A nanobody against an Hpt domain-containing protein

The starting design is a nanobody that sits against a mostly helical face of an Hpt domain-containing protein from Chitinibacteraceae. The structures and changes in binding described here are all computed predictions rather than measurements.

The target sequence, possibly one domain of the protein: MGVEQDALRPALLDAELASVERALTEVRMQIGMDLRAELLGAFLPLLQETMQRLPVALAAGEAEQAVRYAHKLKGAALQLGAGQLADGCRQIEAAARGGLLDTAAAALPRVLQLGHGLLSRLKSQ

The starting nanobody: QVQLVETGGGLVQPGGSLRLSCTASGFSSGILWMTWYRQAPGKQRELVAVITGDGSKSVYTDSVRGRFTISRDNTKNMVYLQMNSLKPEDTAVYYCNVGGSGSWGQGTQVTVSS

Predicted structure:
């Protein structure tokens, strides 16, 4: 599913962003305080670092490091409702744990496309 | 896989103190926020306190503000709830949670009774 590698469709990124915005709204409603700046302030640097370092770890054959990056981003993405990003991280994590680095690398383009899209859209707010 | 273990509950007299601990295993240092909830018999689970992953911000429900303190030890992946000036209405099972996750531990019982 989703074999088109050269384009993240705008509707898919829009849906992912909408899910993140819903999660931030739910946090505000549950807590009674707007924590958007604090949560994005932690998430965006993590996302940016992972987009830079996960491809390098996979290309270098560093399976354990790739697992750590993918696992960490998966957790943060789940907390913010970025379910498609989290699913991509889960696939990379599972493949890297099994030593299947070609399989992990095949899942990377979607993670990068979603990640860069979220970085661009969430930073411009 | 996230697993949450709460400890530190017990029986205490009104005005007493307890310190609850929460260990979140299977989670990395990427946790963005953690919470304490409580559930009294016959009531819905309610928010008690929130802490951001870096510890920079803490939020409390009105009924515990000034009496409870949430804190985090990032080196041990631990979250704490210091409960002072306990009242009978604080009696509940207390749960910690990684915010936005569906993972819950068994909780720890706090009973405030003379």
């Amino acid at each position: 599913m989703g074999v088109e590698q050269d384009a993240l469709r705008p509707a898919l990124l829009d849906a992912e962003l909408a899910s993140v915005e819903r999660a931030l709204t739910e946090v505000r409603m549950q807590i009674g305080m707007d924590l958007r700046a604090e949560l994005l302030g932690a998430f965006l640097p993590l996302l940016q670092e992972t987009m830079q370092r996960l491809p390098v770890a996979l290309a270098a054959g560093e399976a354990e490091q790739a697992v750590r990056y993918a696992h960490k981003l998966k957790g943060a993405a789940l907390q913010l409702g970025a379910g498609q990003l989290a699913d991509g991280c889960r696939q990379i994590e599972a493949a890297a744990r099994g030593g299947l680095l070609d399989t992990a690398a095949a899942a990377l383009p979607r993670v990068l496309q979603l990640g860069h899209g979220l970085l661009s859209r969430l930073k411009s707010q | 896989q996230v697993q949450l273990v709460e400890t530190g509950g017990g029986l205490v007299q009104p005005g007493g103190s307890l310190r609850l601990s929460c260990t979140a295993s299977g989670f990395s240092s990427g946790i963005l926020w953690m919470t304490w909830y409580r559930q009294a018999p016959g009531k819905q689970r309610e928010l008690v306190a929130v802490i951001t992953g870096d510890g920079s911000k803490s939020v409390y429900t009105d009924s515990v503000r000034g009496r409870f303190t949430i804190s985090r030890d990032n080196t041990k992946n631990m979250v704490y709830l210091q409960m002072n000036s306990l009242k009978p209405e604080d009696t509940a099972v207390y749960y910690c949670n990684v915010g936005g996750s569906g993972s819950w531990g068994q909780g720890t019982q706090v009973t405030v009774s003379s």

Numbering runs sequentially along each chain, not by an antibody scheme. In the binder's CDR1, Leu32 lies against target Ala42, Phe43, Ala76, Gln79 and Leu80, and Trp33 against target Val27, Leu39, Gln79 and Leu80. Both make backbone hydrogen bonds to Gln79. Earlier in that loop, Gly26 hydrogen-bonds to target His71 and Ser28 rests on target Lys72.

Binder Leu47, Val50, Lys57 and Val59, from the framework and CDR2, cover target Ile31, Met33, Leu35 and Glu38. CDR3 meets target Gln79 through Val98 and a backbone hydrogen bond from Gly99. Each step modifies the parent sequence, meaning the best design so far.

The first step, W33F+K57S, changes the binder's tryptophan and the lysine lying along target Met33, Leu35 and Glu38. It yields a binder predicted to grip the target far less firmly than the parent sequence. Phe33 keeps only target Leu39 and loses the hydrogen bond, while Ser57 reaches only target Glu38. Both smaller side chains probably bury less surface, though their effects cannot be separated.

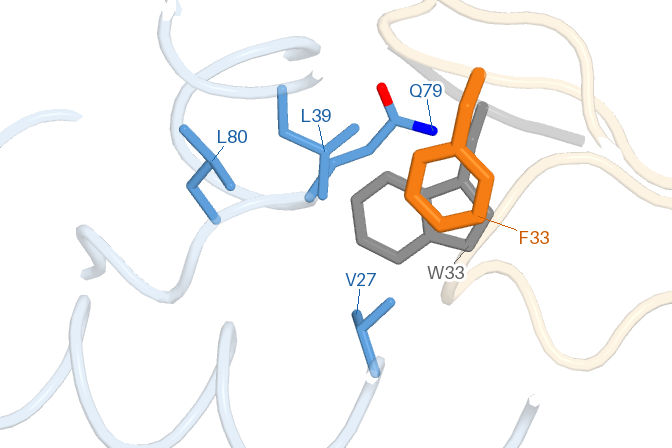
W33F beside target Val27, Leu39, Gln79 and Leu80, with the old side chain gray, the new one orange and target residues blue. Throughout, dashed lines are the polar contacts of just the one model drawn; a bond that most other predictions lack is treated as absent in the text.

W33Y replaces the same tryptophan, which spans target Val27 to Leu80. When you put it into the binder, predicted affinity roughly holds, and the parent sequence stays. Tyr33 gives up target Leu80 but retains the other contacts and the hydrogen bond, so a large aromatic ring with a polar group seems an adequate stand-in.

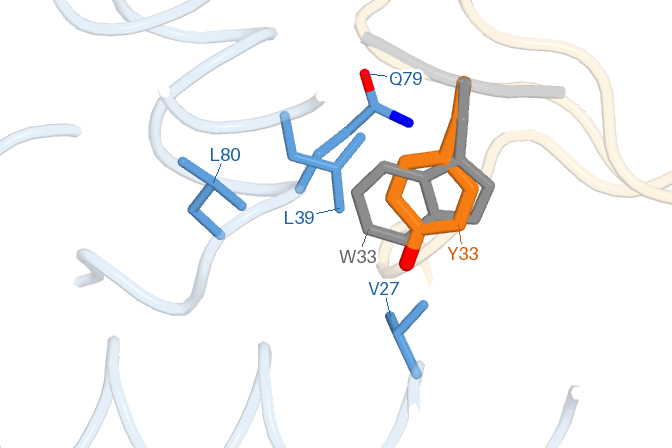
W33Y with target Val27, Leu39, Gln79 and Leu80.

W33R brings a charge to the tryptophan's largely nonpolar site. This variant is predicted to bind the target worse. Arg33 keeps target Leu39 and its backbone bond to Gln79, but no other packing. Binder Gly30 gains a bond to Gln79 as Gly99 loses one, and binder Thr52 meets target Glu38. These additions apparently cannot replace the broad ring.

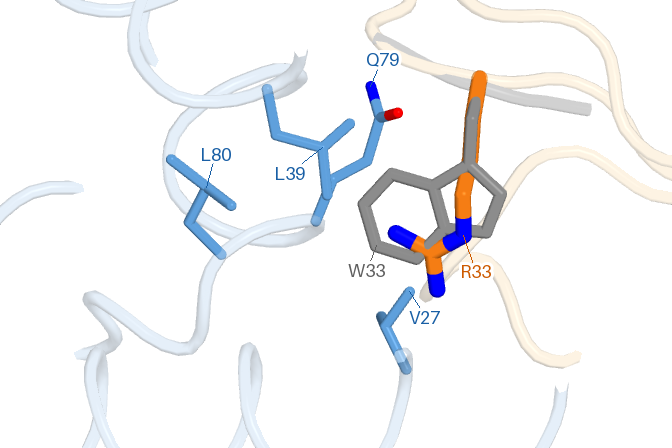
W33R with target Val27, Leu39, Gln79 and Leu80.

S29E+L32I alters a serine that grazes target Lys72 and the leucine seated by target Phe43. The pair is worth a look, because it hardly moves predicted binding, and it is not kept. Glu29 settles against Lys72, Ile32 trades target Leu80 for Leu39, and binder Trp33 stops packing against target Gln79. The gains and losses may simply cancel.

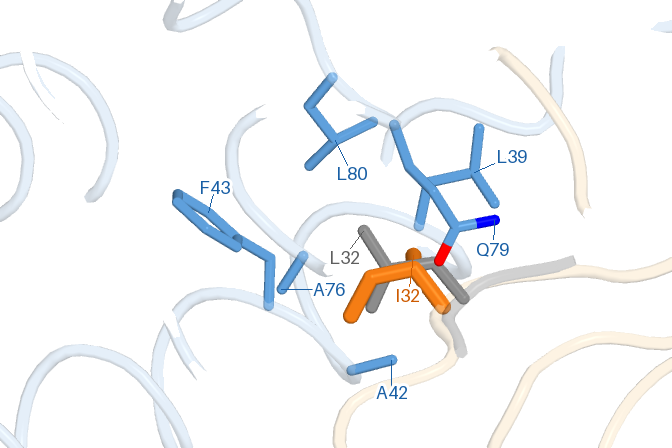
L32I among target Leu39, Ala42, Phe43, Ala76, Gln79 and Leu80.

L32E puts an acid where leucine touches target Ala42, Phe43, Ala76 and Leu80. What this does to predicted binding, relative to the parent sequence, is reduce it sharply. No reliable placement of the binder emerges, but burying a carboxylate in this hydrophobic patch would plausibly be costly.

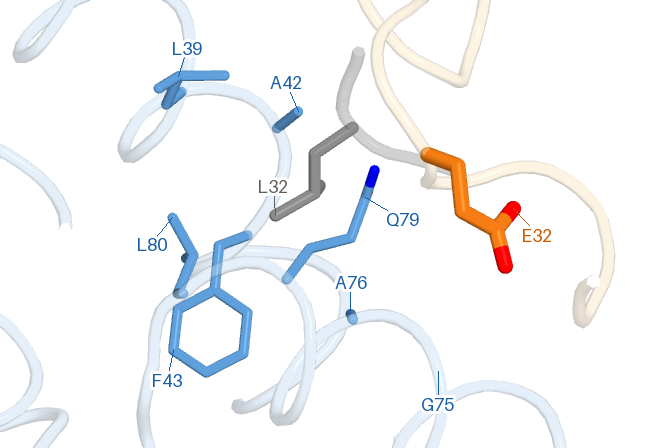
L32E with target Leu39, Ala42, Phe43, Gly75, Ala76, Gln79 and Leu80.

W33F+K57W shrinks the ring over target Val27 and Leu39 and replaces the lysine beside target Glu38 with a bulky aromatic. The variant's predicted affinity decreases greatly, and its docking is too uncertain to read. Both variants with Phe33 fare badly, which casts suspicion on it, although neither tests it alone.

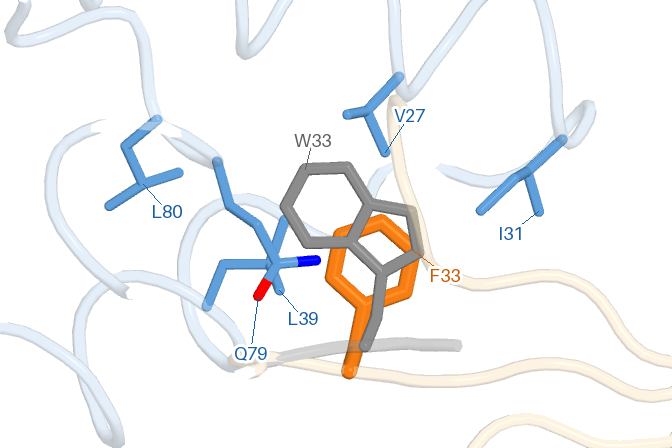
W33F with target Val27, Ile31, Leu39, Gln79 and Leu80.

L32P+V50Y changes the leucine in the hydrophobic patch and the valine touching target Ile31. It yields a binder expected to grip far less firmly than the parent sequence, with no dependable binding geometry. Proline could distort CDR1 where its backbone bonds to the target, or tyrosine could crowd the interface.

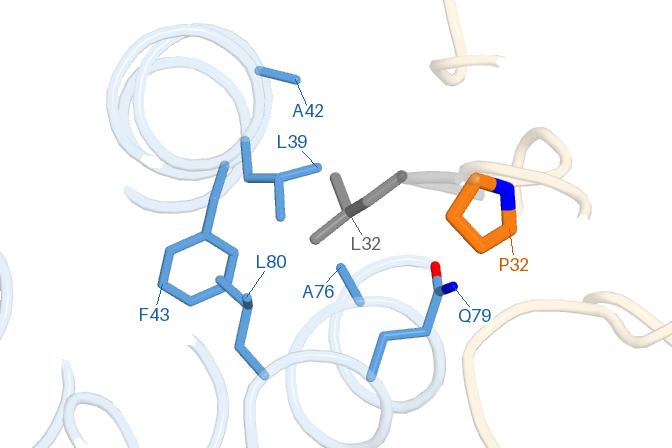
L32P, laid onto the parent's pose, with target Leu39, Ala42, Phe43, Ala76, Gln79 and Leu80.

L32F sets an aromatic ring where leucine meets target Ala42, Phe43, Ala76, Gln79 and Leu80. When you put it into the binder, predicted affinity rises, and this becomes the parent sequence. Phe32 adds target Leu39 and Leu46, and it keeps the backbone bond to Gln79 while no longer packing there.

The binder also shifts. Its Val50 leaves target Ile31, but CDR1 gains a new foothold: Ser28 makes a backbone hydrogen bond to target Lys74, Ser29 rests on that lysine, and Gly30 bonds backbone to backbone with target His71. The larger ring probably fills the patch better and reseats the loop.

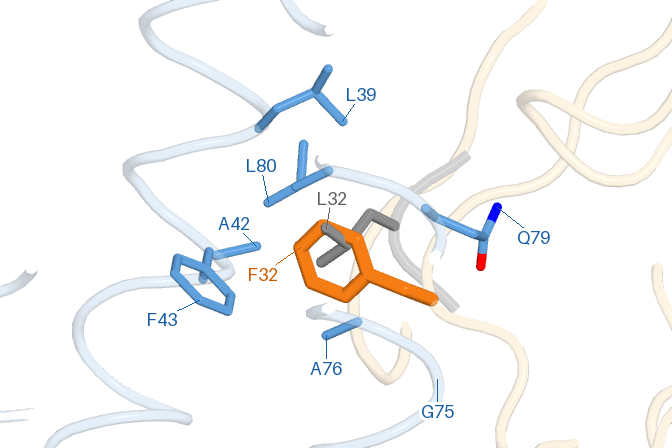
L32F among target Leu39, Ala42, Phe43, Gly75, Ala76, Gln79 and Leu80.

S28T+D54L changes the serine bonded to target Lys74 and a CDR2 aspartate with no lasting target contact. The variant is predicted to bind worse than the new parent sequence. Thr28 preserves the bond and Leu54 only brushes target Lys72, so the contacts do not explain the loss.

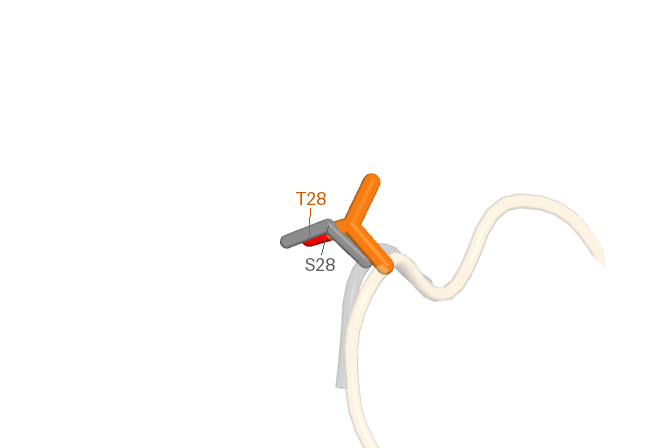
S28T, with no target residue near enough to draw.

S29V replaces the serine resting on target Lys74. It merits a look because it severely impairs modelled binding. Val29 finds no steady partner, the neighboring bonds to target Lys74 and His71 disappear, and binder Phe32 exchanges target Leu46 for Gln79. A branched, nonpolar residue may disfavor the loop shape that the foothold needs.

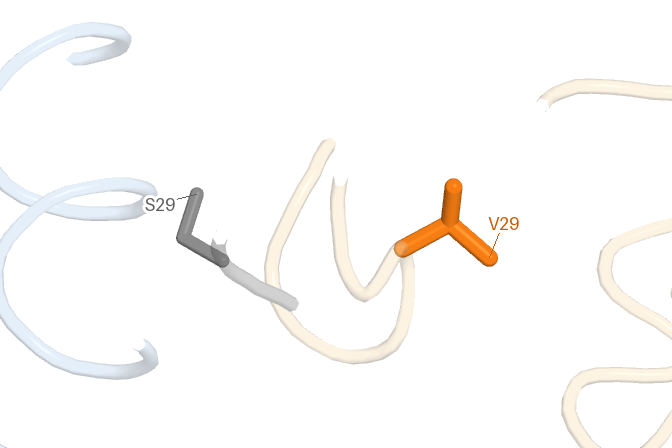
S29V, with the old binder laid onto the new pose and no target residue near enough to draw.

S56T adds a methyl group to a CDR2 serine that makes no consistent target contact. What it does to predicted binding is essentially nothing, and the parent sequence stands. Thr56 likewise has no steady partner, presumably leaving room for the methyl.

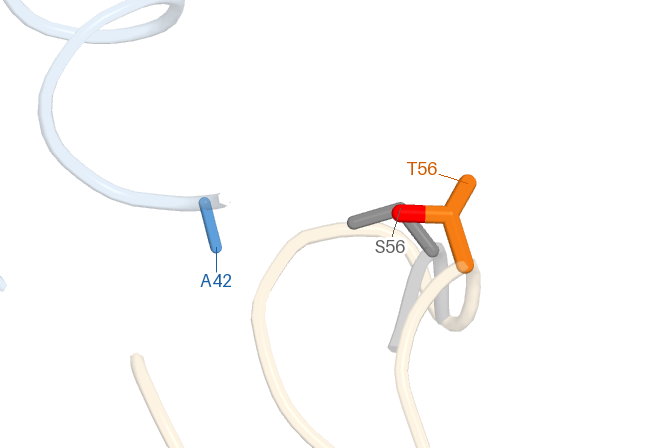
S56T with target Ala42.

I31T+F32L changes binder Ile31, which only skims target Gln79, and removes the ring that reaches target Leu39 and Leu46. The variant's computed affinity decreases steeply. Thr31 still skims Gln79 and Leu32 resumes its original contacts, but the binder shifts and loses the foothold, despite gaining a salt bridge from its Lys57 to target Glu38. Undoing L32F probably explains part of the drop, and I31T may add to it.

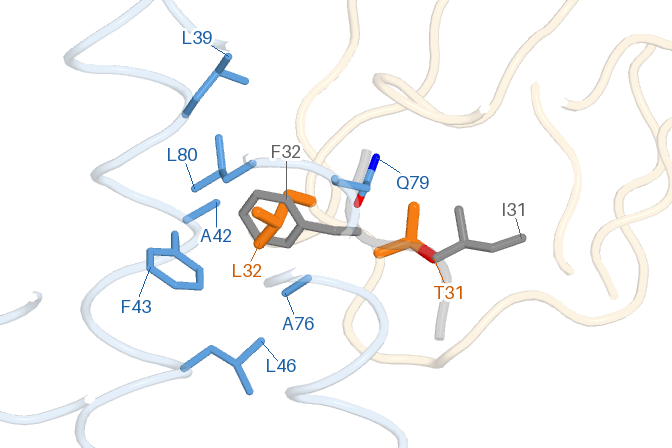
I31T+F32L with target Leu39, Ala42, Phe43, Leu46, Ala76, Gln79 and Leu80.

T52K+V98L lengthens the binder residues touching target Ala42 and Gln79, respectively. It yields a binder predicted to hold the target much less firmly than the parent sequence. There is no trustworthy pose to inspect, so crowding at either site is only a guess.

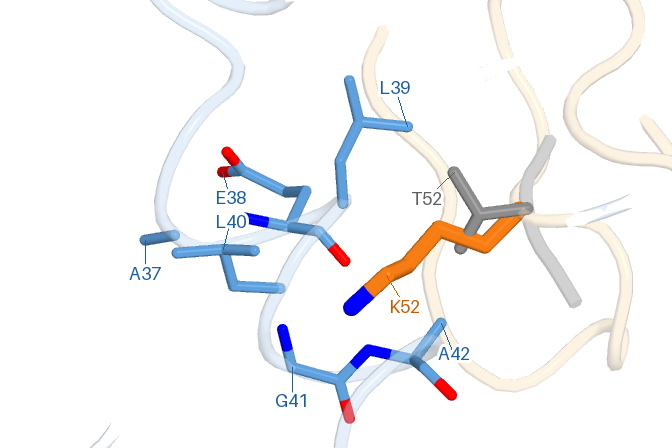
T52K, laid onto the parent's pose, with target Ala37 through Ala42.

S28T now comes alone, at the serine bonded to target Lys74. When you put it into the binder, expected affinity stays about level, and it is not carried forward. The backbone bond survives, as suits an interaction that depends little on the side chain. This points to D54L as the likelier liability in the earlier pair.

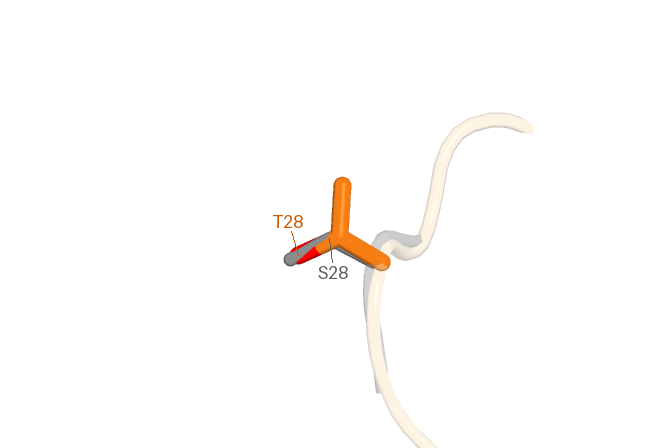
S28T, with no target residue within drawing distance.

F32I+G53V replaces the ring in the hydrophobic patch and a CDR2 glycine with no stable target contact. The variant is predicted to bind far worse. Ile32 misses target Leu39 and Leu46, Val53 gains no partner, and the binder moves off its CDR1 foothold. Losing the ring is a plausible cause, though valine may also strain CDR2.

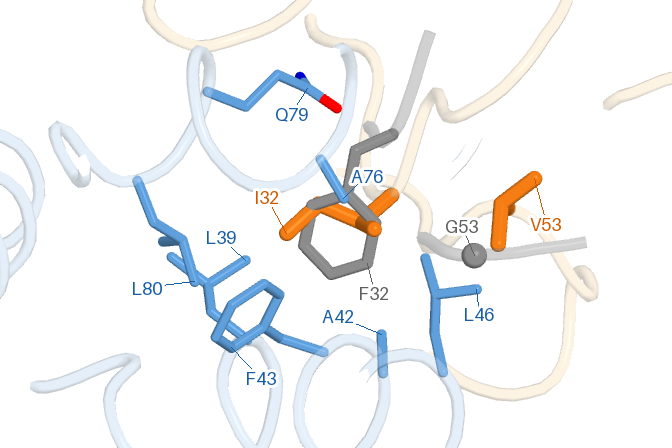
F32I+G53V with target Leu39, Ala42, Phe43, Leu46, Ala76, Q79 and Leu80.

G53R gives that same unengaged glycine a long, positive side chain. Its effect on predicted binding is a large reduction. Arg53 makes no steady contact, and the binder shifts, restoring its Val50 against target Ile31 but losing the foothold. Bulk, or repulsion from the target's lysines, could be responsible.

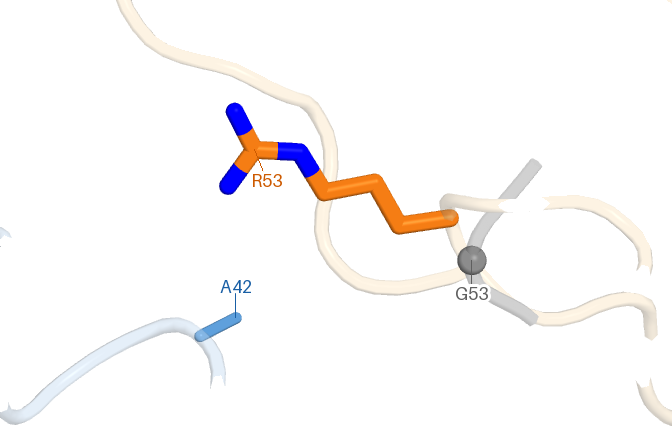
G53R with target Ala42, the old binder laid onto the new pose.

I31F enlarges binder Ile31, which has just a glancing contact with target Gln79. What it does to modelled binding is weaken it greatly. Phe31 touches Gln79 just as lightly, yet the contacts with target Lys74 and His71 vanish. The isoleucine may therefore help to shape CDR1.

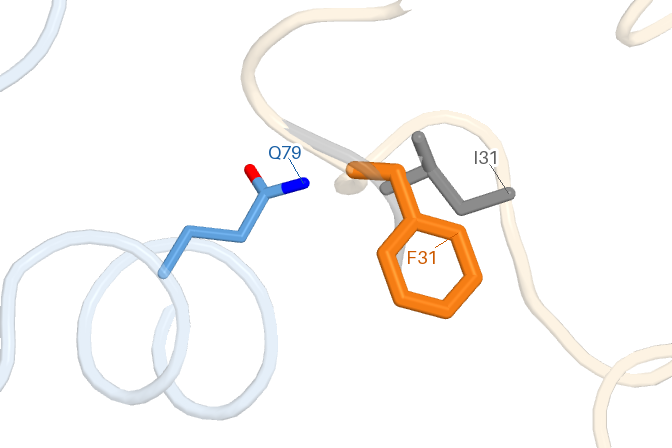
I31F with target Gln79.

T52I+G53D changes the threonine against target Ala42 and the unengaged glycine next to it. The variant's predicted affinity increases, and both substitutions are kept. Ile52 lies against target Glu38 and Leu39, and Asp53 forms a salt bridge with target Lys72. Added nonpolar packing and charge pairing may both help, though neither is isolated. The salt bridge would also fit the poor result with oppositely charged arginine at binder position 53.

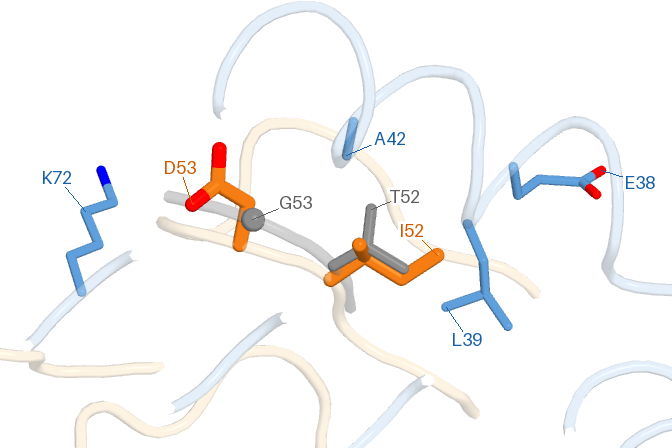
T52I+G53D with target Glu38, Leu39, Ala42 and Lys72.

The best design overall is L32F+T52I+G53D, predicted to bind far better than the start through a confidently modelled interface. Its sequence is: QVQLVETGGGLVQPGGSLRLSCTASGFSSGIFWMTWYRQAPGKQRELVAVIIDDGSKSVYTDSVRGRFTISRDNTKNMVYLQMNSLKPEDTAVYYCNVGGSGSWGQGTQVTVSS

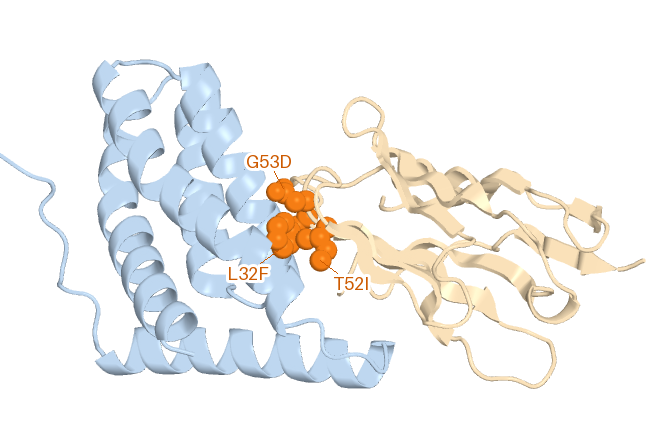
The final complex, with the target pale blue, the binder pale orange and the side chains of L32F+T52I+G53D as orange spheres.

The predictions favor a binder anchored by two aromatic CDR1 residues. Phenylalanine at 32 suits the target patch of Ala42, Phe43, Leu46, Ala76 and Leu80, while tryptophan at 33, or about equally tyrosine, covers target Val27 and Leu39. Both positions, along with binder Gly99, hold target Gln79 by backbone hydrogen bonds. The foothold on target His71 and Lys74 does best with binder Ser29, Gly30 and Ile31 left in place, and with serine or threonine at 28. In CDR2, the favored pairing is a branched hydrophobe at 52 and a short acid at 53 facing target Lys72.

In the binder, the predictions argue against an acid or a smaller aliphatic residue at 32, arginine at 33 or 53, valine at 29, phenylalanine at 31 and probably leucine at 54. Positions that scarcely touch this target still deserve care, since they appear to influence how CDR1 sits.